# Side-chain swaps in a nanobody against an HxlR-family regulator

The starting design is a nanobody (VHH) of 118 residues, modelled against an HxlR-family DNA-binding transcriptional regulator from Chitinophaga. All structures, and the binding outcomes judged from them, are computed rather than measured.

Target: MKAAVNRHPGCDYKGKTRGLNDAMELLQGKWKVLIIAVLCCRGRKRFTELQQEVEGISARMLTRELQVLELNQLVQRTVCSTKPVTVQYEITPYGKTLEQIVMQLMDWGLGHRRRIMSATLSVSSLPDSSPLCAQPDN

Starting design: QVQLQESGGGLVQAGGSLRLSCAASGSIGYADVMGWYRQAPGKEREFVAAIDVSGNTAYADSVKGRFTISRDNAKNTVYLQMNSLKPEDTAVYYCAVYDIERDEIAYWGQGTQVTVSS

The two are predicted to dock like this:
């Protein structure tokens, strides 16, 4: 009997490499994941509201990123007959499937930050006792 | 700069139809949302219909079911098919381009008169 018990049956690395590459190609960059996070967490937004929520993004870059997200069916927009007419953006049902992934990325990132900040503080709080303690000159 | 050229207005009997056109030219690279407003004598200009490059539409309640907005992206032209016209639809109809980045109307056409007689 083969020892299938010793395998990690949920990790089909080679069969999933194309999917990972596609996800990374879409999610890489400074802004797309932040835009997705805002729309998942804060709901439907007008362009200027979304620009305010994603601090530092220029209007030109937000336009470009929203176009990519729309083409990939993650974000949709609605023309609303408000006074004046507005255009609003929201996460699609398909885009919502990224919510848990984005939340897990955020949690992992915060944990990583704590780990690195703790390691940095440990290194910087170690005293260099050799030169100070070894130099009792008279 | 964006230039808007409207056409298709005129005089029509109640119950009739007209089709308005608005061709946009110039630097319209992100003229993504185009639409129509109208202004009757002594009234404020009011929203009629809008459409984006993807075909998403919005209509004023007063025209739903009677008016249809469409666009030809290759020609940067929007159309307003107006059916079952009523005297209350009499107005100057203005083409407009909405600036998504500023949340405002960026450009207006000169207007075309639509007159619906009883």
């Amino acid at each position: 009997m083969k020892a299938a018990v010793n395998r990690h049956p949920g990790c089909d690395y080679k069969g999933k490499t194309r999917g990972l590459n596609d996800a990374m190609e879409l999610l890489q960059g400074k802004w797309k994941v932040l835009i997705i996070a805002v729309l998942c967490c804060r709901g439907r937004k007008r362009f200027t509201e979304l620009q305010q929520e994603v601090e530092g993004i220029s209007a030109r870059m937000l336009t470009r990123e929203l176009q990519v997200l729309e083409l990939n069916q993650l974000v949709q927009r609605t023309v609303c007959s408000t006074k004046p007419v507005t255009v609003q953006y929201e996460i699609t049902p398909y885009g919502k499937t990224l919510e848990q992934i984005v939340m897990q990325l955020m949690d992992w990132g915060l944990g990583h930050r704590r780990r690195i900040m703790s390691a940095t503080l440990s290194v910087s709080s170690l005293p260099d006792s050799s030169p100070l303690c070894a130099q009792p000159d008279n | 700069q964006v230039q808007l050229q409207e056409s298709g207005g005129g005089l029509v009997q109640a119950g009739g139809s007209l089709r308005l056109s608005c061709a946009a030219s110039g630097s319209i690279g992100y003229a993504d949302v185009m639409g129509w407003y109208r202004q009757a004598p002594g009234k404020e200009r009011e929203f009629v219909a809008a459409i984006d490059v993807s075909g998403n539409t919005a209509y004023a309640d007063s025209v739903k079911g009677r008016f249809t907005i469409s666009r030809d992206n290759a020609k940067n032209t929007v159309y307003l098919q107006m059916n079952s016209l009523k005297p209350e639809d009499t107005a100057v109809y203005y083409c407009a381009v909405y600036d998504i980045e500023r949340d405002e109307i960026a450009y207006w056409g000169q207007g075309t008169q639509v007159t619906v007689s009883s």

Numbering runs sequentially along each chain, without an antibody scheme. Binder Asp32 in CDR1 and Asp52 in CDR2 form salt bridges with Arg77 on a target strand, while Asp52 and Ala58 rest against target Val79. The binder's framework Phe47 covers target Ser81 and Val85.

In CDR3, Tyr98 lies against target Val85 and Val87, and Ile100 against target Phe47 and Val87. Binder Glu101 meets the target's helical Phe47, Ala59 and Thr63. Binder Asp103 forms a salt bridge with target Arg46 and a hydrogen bond with Thr48.

Each variant carries swaps in the binder and is compared with the working design, the best so far.

## Tyr30 to Trp and Ile100 to Val

Predicted binding is essentially unchanged. Tyr30 in CDR1 has no steady partner, whereas Trp reaches target Gln67, and the smaller Val keeps Ile100's contacts with target Phe47 and Val87. Elsewhere, target Arg77 loses its salt bridge to binder Asp32 but gains a hydrogen bond to the Ala31 backbone, and binder Glu44 pairs with target Lys83. Neither swap is kept.

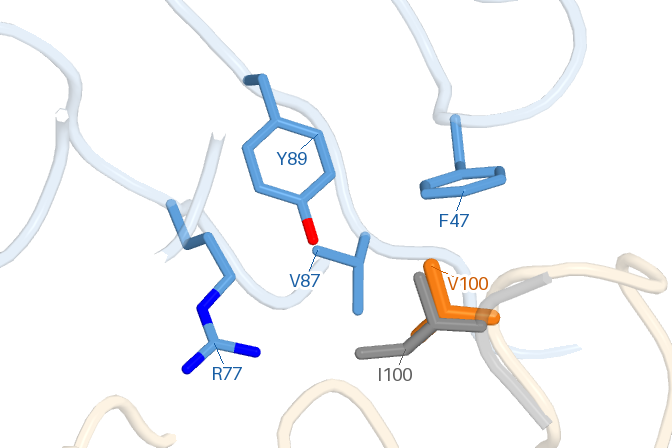
Ile100 to Val, with the old side chain in gray, the new one in orange, and target Phe47, Arg77, Val87 and Tyr89 in blue. In every panel, a dashed line is a polar contact in that particular model; the text follows the consensus of the predictions, so the two can differ.

## Tyr98 to Phe and Asp103 to Val

This variant ranks far worse and cannot be placed reliably on the target. Phe removes a hydroxyl beside target Val85 and Val87, and Val removes the carboxylate that engages target Arg46 and Thr48. Either loss could be responsible.

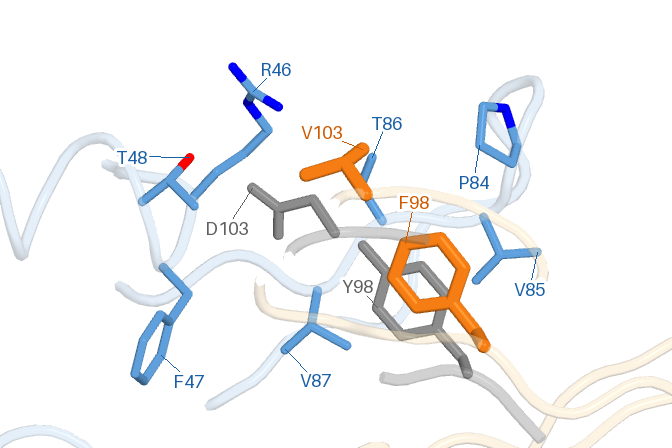
Tyr98 to Phe and Asp103 to Val, with target Arg46, Thr48, Val85 and Val87.

## Val33 to Ala and Thr57 to Asn

Predicted binding is improved, and both swaps enter the working design. Their own contacts explain little. In CDR1, Val33 grazes target Val79 and Val87, and Ala only Val87. In CDR2, Thr57 and Asn both just brush target Val79.

More changes around them. Binder Tyr30 and Ala31 settle against target Arg77, and framework Tyr37 hydrogen-bonds to the backbone of target Val85. Arg77 in turn loses its salt bridge with binder Asp32 and its packing with Asp52. The pair may let the nanobody sit more favorably, though neither swap can be credited alone.

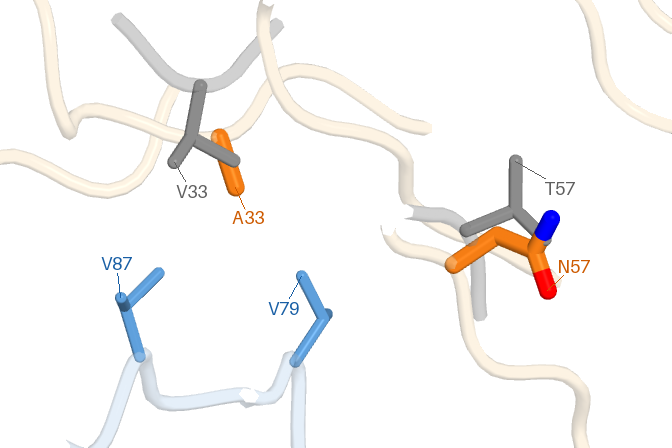
Val33 to Ala and Thr57 to Asn, with target Val79 and Val87.

## Asn56 to Arg

Predicted binding is sharply reduced. Asn56 in CDR2 only skims target Arg77 and Val79, and with Arg no dependable pose emerges. A long, positive side chain near Arg77 may be hard to accommodate in this design.

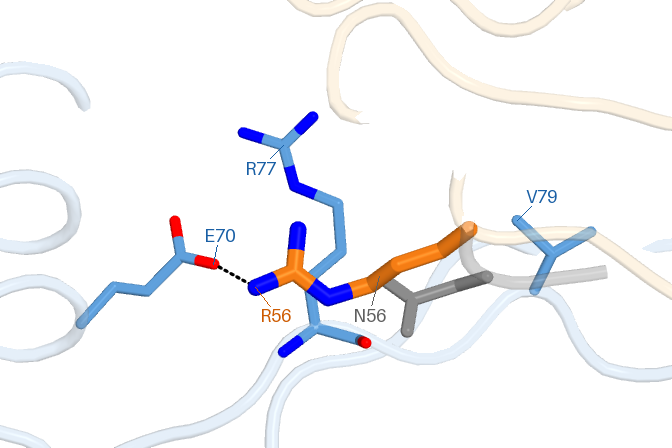
Asn56 to Arg, with target Glu70, Arg77 and Val79.

## Tyr30 to Leu and Tyr98 to Lys

The pair ranks far worse, leaving the binder's placement uncertain. In the working design, Tyr30 lies against target Gln67 and Arg77, and Tyr98 spans target Val85, Thr86 and Val87. Both rings are lost, and Lys would bring a charge to a largely nonpolar patch, but the effects cannot be separated.

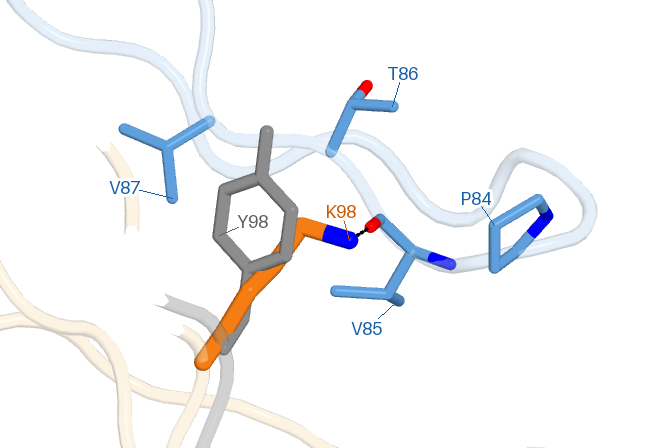
Tyr98 to Lys, with target Pro84, Val85, Thr86 and Val87.

## Tyr59 to Phe and Glu101 to Asp

Predicted binding is greatly reduced, and no convincing complex forms. Tyr59 in CDR2 has only glancing contact with target Ser81, while binder Glu101 rests on target Phe47. Asp keeps the charge but may be too short for that contact, although the missing Tyr hydroxyl could also matter.

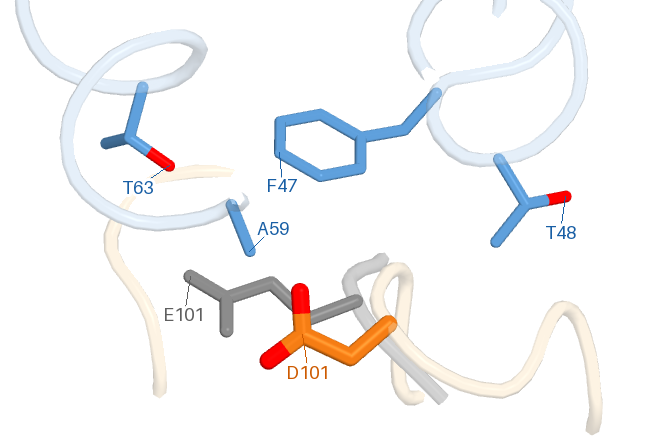
Glu101 to Asp, with target Phe47, Thr48, Ala59 and Thr63.

## Asn57 to Leu and Ile100 to Leu

Together these rank far worse, with no reliable pose. The first replaces a polar group at the edge of target Val79. The second moves a side-chain branch beside target Phe47 and Val87, which could spoil the fit despite equal size. Which swap matters more is unresolved.

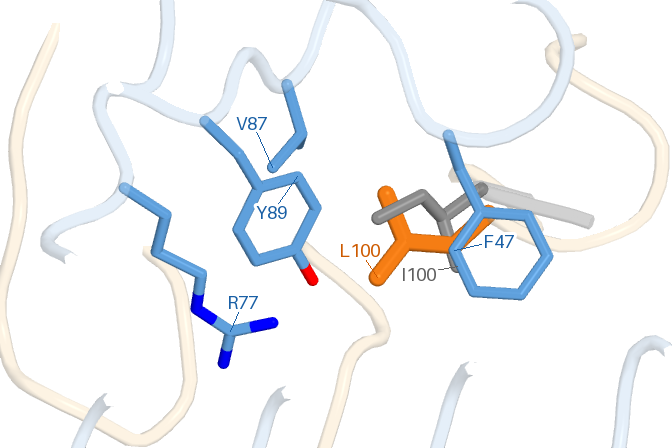
Ile100 to Leu, with target Phe47, Arg77, Val87 and Tyr89.

## Tyr30 to Asp and Tyr98 to Trp

The variant ranks far worse and lacks a trustworthy placement. Asp removes the ring lying against target Gln67 and Arg77, while Trp may be too bulky for Tyr98's place along target Val85 to Val87. Either could unsettle the interface.

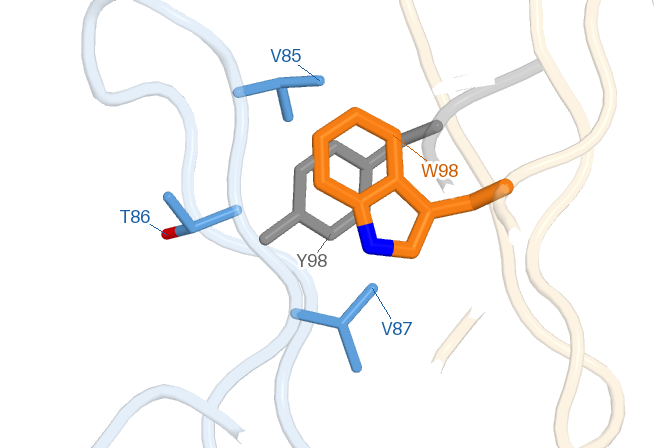
Tyr98 to Trp, with target Val85, Thr86 and Val87.

## Ala58 to Met

Predicted binding is strongly reduced. Ala58 in CDR2 sits against target Val79, and Met keeps that contact while also reaching target Ser81. The contacts do not explain the drop, though the site may suit a small side chain.

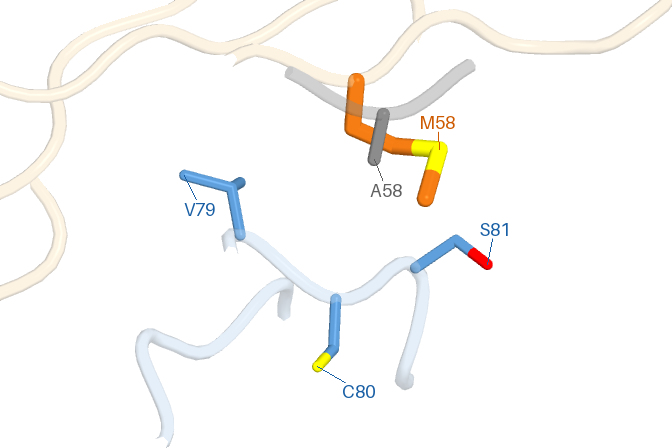
Ala58 to Met, with target Val79, Cys80 and Ser81.

## Tyr30 to Asn

This swap alone ranks far worse, and the pose becomes uncertain. Tyr30 leans on target Gln67 and Arg77 and hydrogen-bonds to Arg77 through its backbone. Since Asn could still offer that backbone bond, the loss probably reflects the missing ring, a good partner for arginine's flat, charged end.

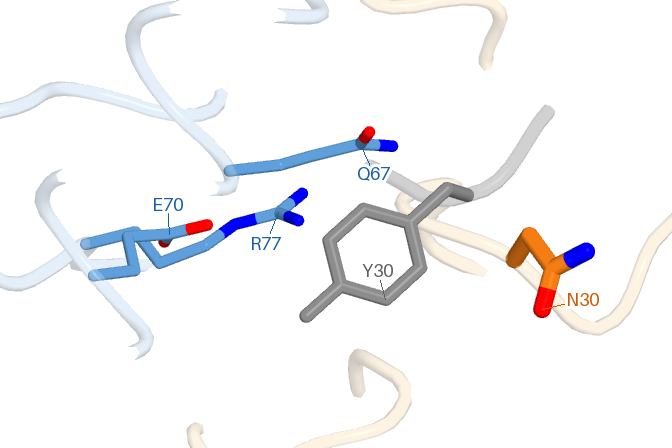
Tyr30 to Asn, with target Gln67, Glu70 and Arg77.

## Ser54 to Val

Predicted binding is much reduced. Ser54 in CDR2 hydrogen-bonds to target Arg77, which the nonpolar Val hardly touches. Binder Ala31 also loses its packing against Arg77, as does binder Ile105 against target Pro84. Position 54 appears to need a polar partner for the arginine.

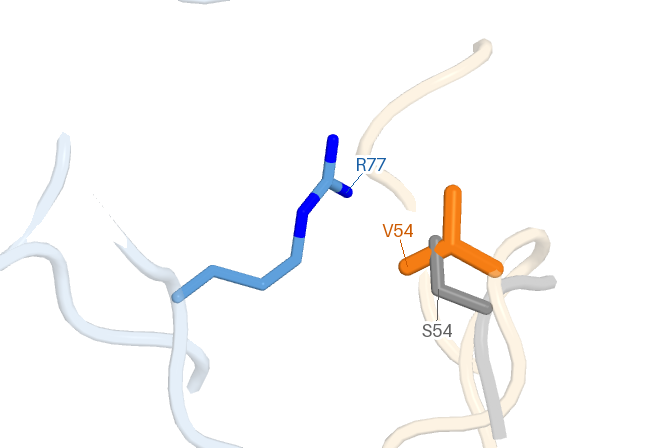
Ser54 to Val, with target Arg77.

## Asp103 to His

The result ranks far worse, with no credible pose to inspect. Asp103 nestles against target Arg46 and Thr48, forming a salt bridge with the first and a hydrogen bond with the second. His is larger and mostly neutral, so loss of the charge pair is a likely cause.

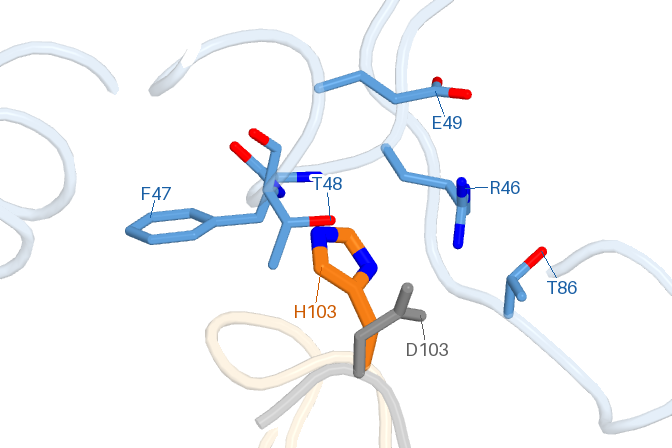
Asp103 to His, laid onto the earlier design's pose, with target Arg46, Phe47, Thr48 and Glu49.

## Asn56 to His and Ile100 to Gln

This variant ranks better and becomes the working design. Where Asn56 makes only marginal contact, His lies against target Arg77 and hydrogen-bonds to its backbone. Gln100 keeps Ile's contact with target Phe47 but trades Val87 for Tyr89, to which it also hydrogen-bonds. Binder Asp103 loses its hydrogen bond to target Thr48. The new polar contacts plausibly outweigh that loss, but each swap's share is unknown.

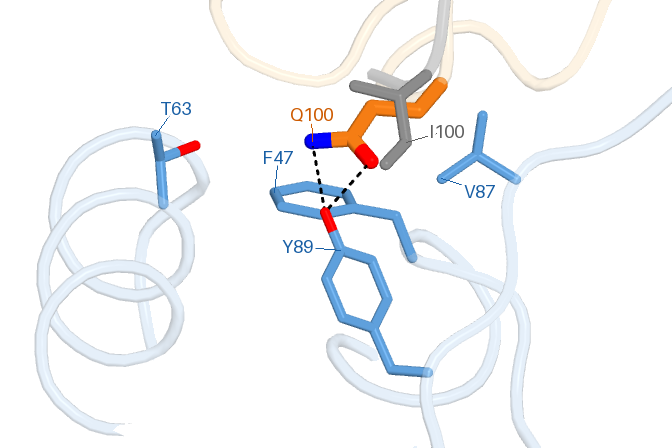
Ile100 to Gln, with target Phe47, Thr63, Val87 and Tyr89.

## Ala33 to Val and His56 to Arg

Predicted binding is reduced, so the working design stands. Val33 presses on target Val79, which Ala only grazes. Arg56 keeps His's contacts with target Arg77 and adds a salt bridge to target Glu70, but places its positive charge near that of Arg77.

Binder Tyr30 and Ala31 stop packing against Arg77, and binder Ser54 loses its hydrogen bond to it. New hydrogen bonds from binder Ala31 and Gln100 to Arg77, and from Glu101 to target Thr63, apparently do not compensate. Charge repulsion would fit both Arg56 variants, although Val33 may contribute here.

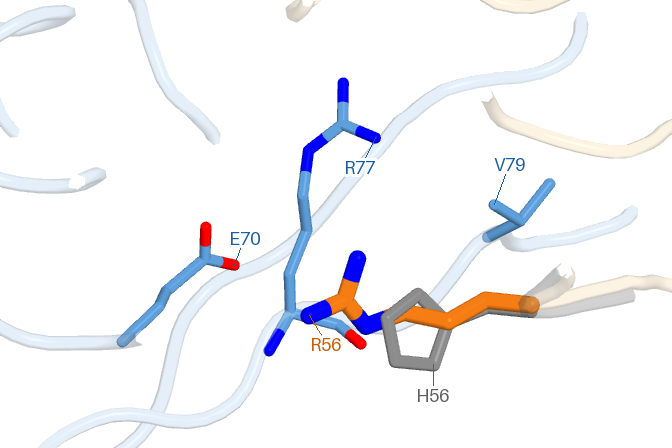
His56 to Arg, with target Glu70, Arg77 and Val79.

## Ser54 to Asp

Predicted binding is improved, and the swap is kept. Serine's hydrogen bond to target Arg77 gives way to a salt bridge. Asp also comes close to the negative target Glu70, but attraction to Arg77 seems to dominate. This fits the order at position 54, where Asp ranks above Ser and Ser far above Val.

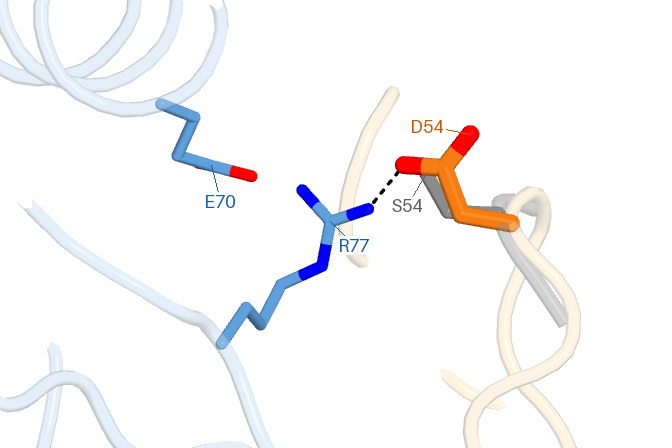
Ser54 to Asp, with target Glu70 and Arg77.

## The combined swaps

The best design carries Val33 to Ala, Ser54 to Asp, Asn56 to His, Thr57 to Asn and Ile100 to Gln. It ranks far better than the starting design, and its interface is predicted with confidence.

Final design: QVQLQESGGGLVQAGGSLRLSCAASGSIGYADAMGWYRQAPGKEREFVAAIDVDGHNAYADSVKGRFTISRDNAKNTVYLQMNSLKPEDTAVYYCAVYDQERDEIAYWGQGTQVTVSS

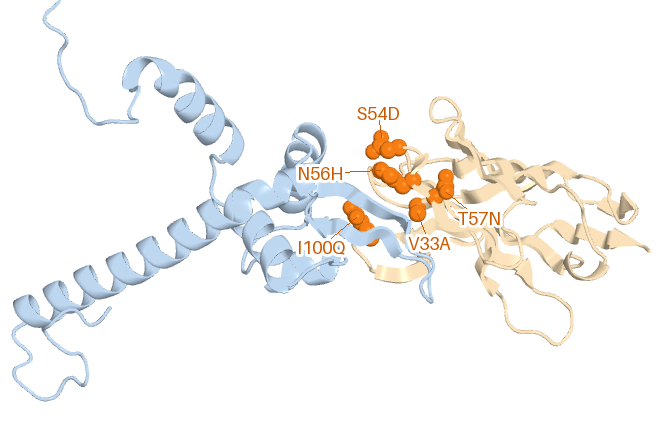
The final complex, with the target in pale blue, the binder in pale orange and the side chains that differ from the start as orange spheres.

## What this target wants from a binder

The predictions favor surrounding target Arg77 with rings and acids: an aromatic residue at binder position 30, Asp at 52 and 54, and His at 56. Near target Val79, they favor a small Ala at binder position 58. In CDR3, they favor Asp103 opposite target Arg46 and, on evidence from paired swaps only, Tyr98 along target Val85 to Val87 and Glu101 against target Phe47. Binder Gln100, reaching target Tyr89, is supported only together with His56, as is Ala33 with Asn57. Framework Tyr37 and Phe47 complete the modelled interface at target Val85.

Single swaps argue against a small polar residue at binder position 30, a nonpolar one at 54, Arg at 56, added bulk at 58 and loss of the acid at 103. Several pairs containing conservative CDR3 swaps also rank far worse, so chemical similarity is no assurance that predicted binding will hold.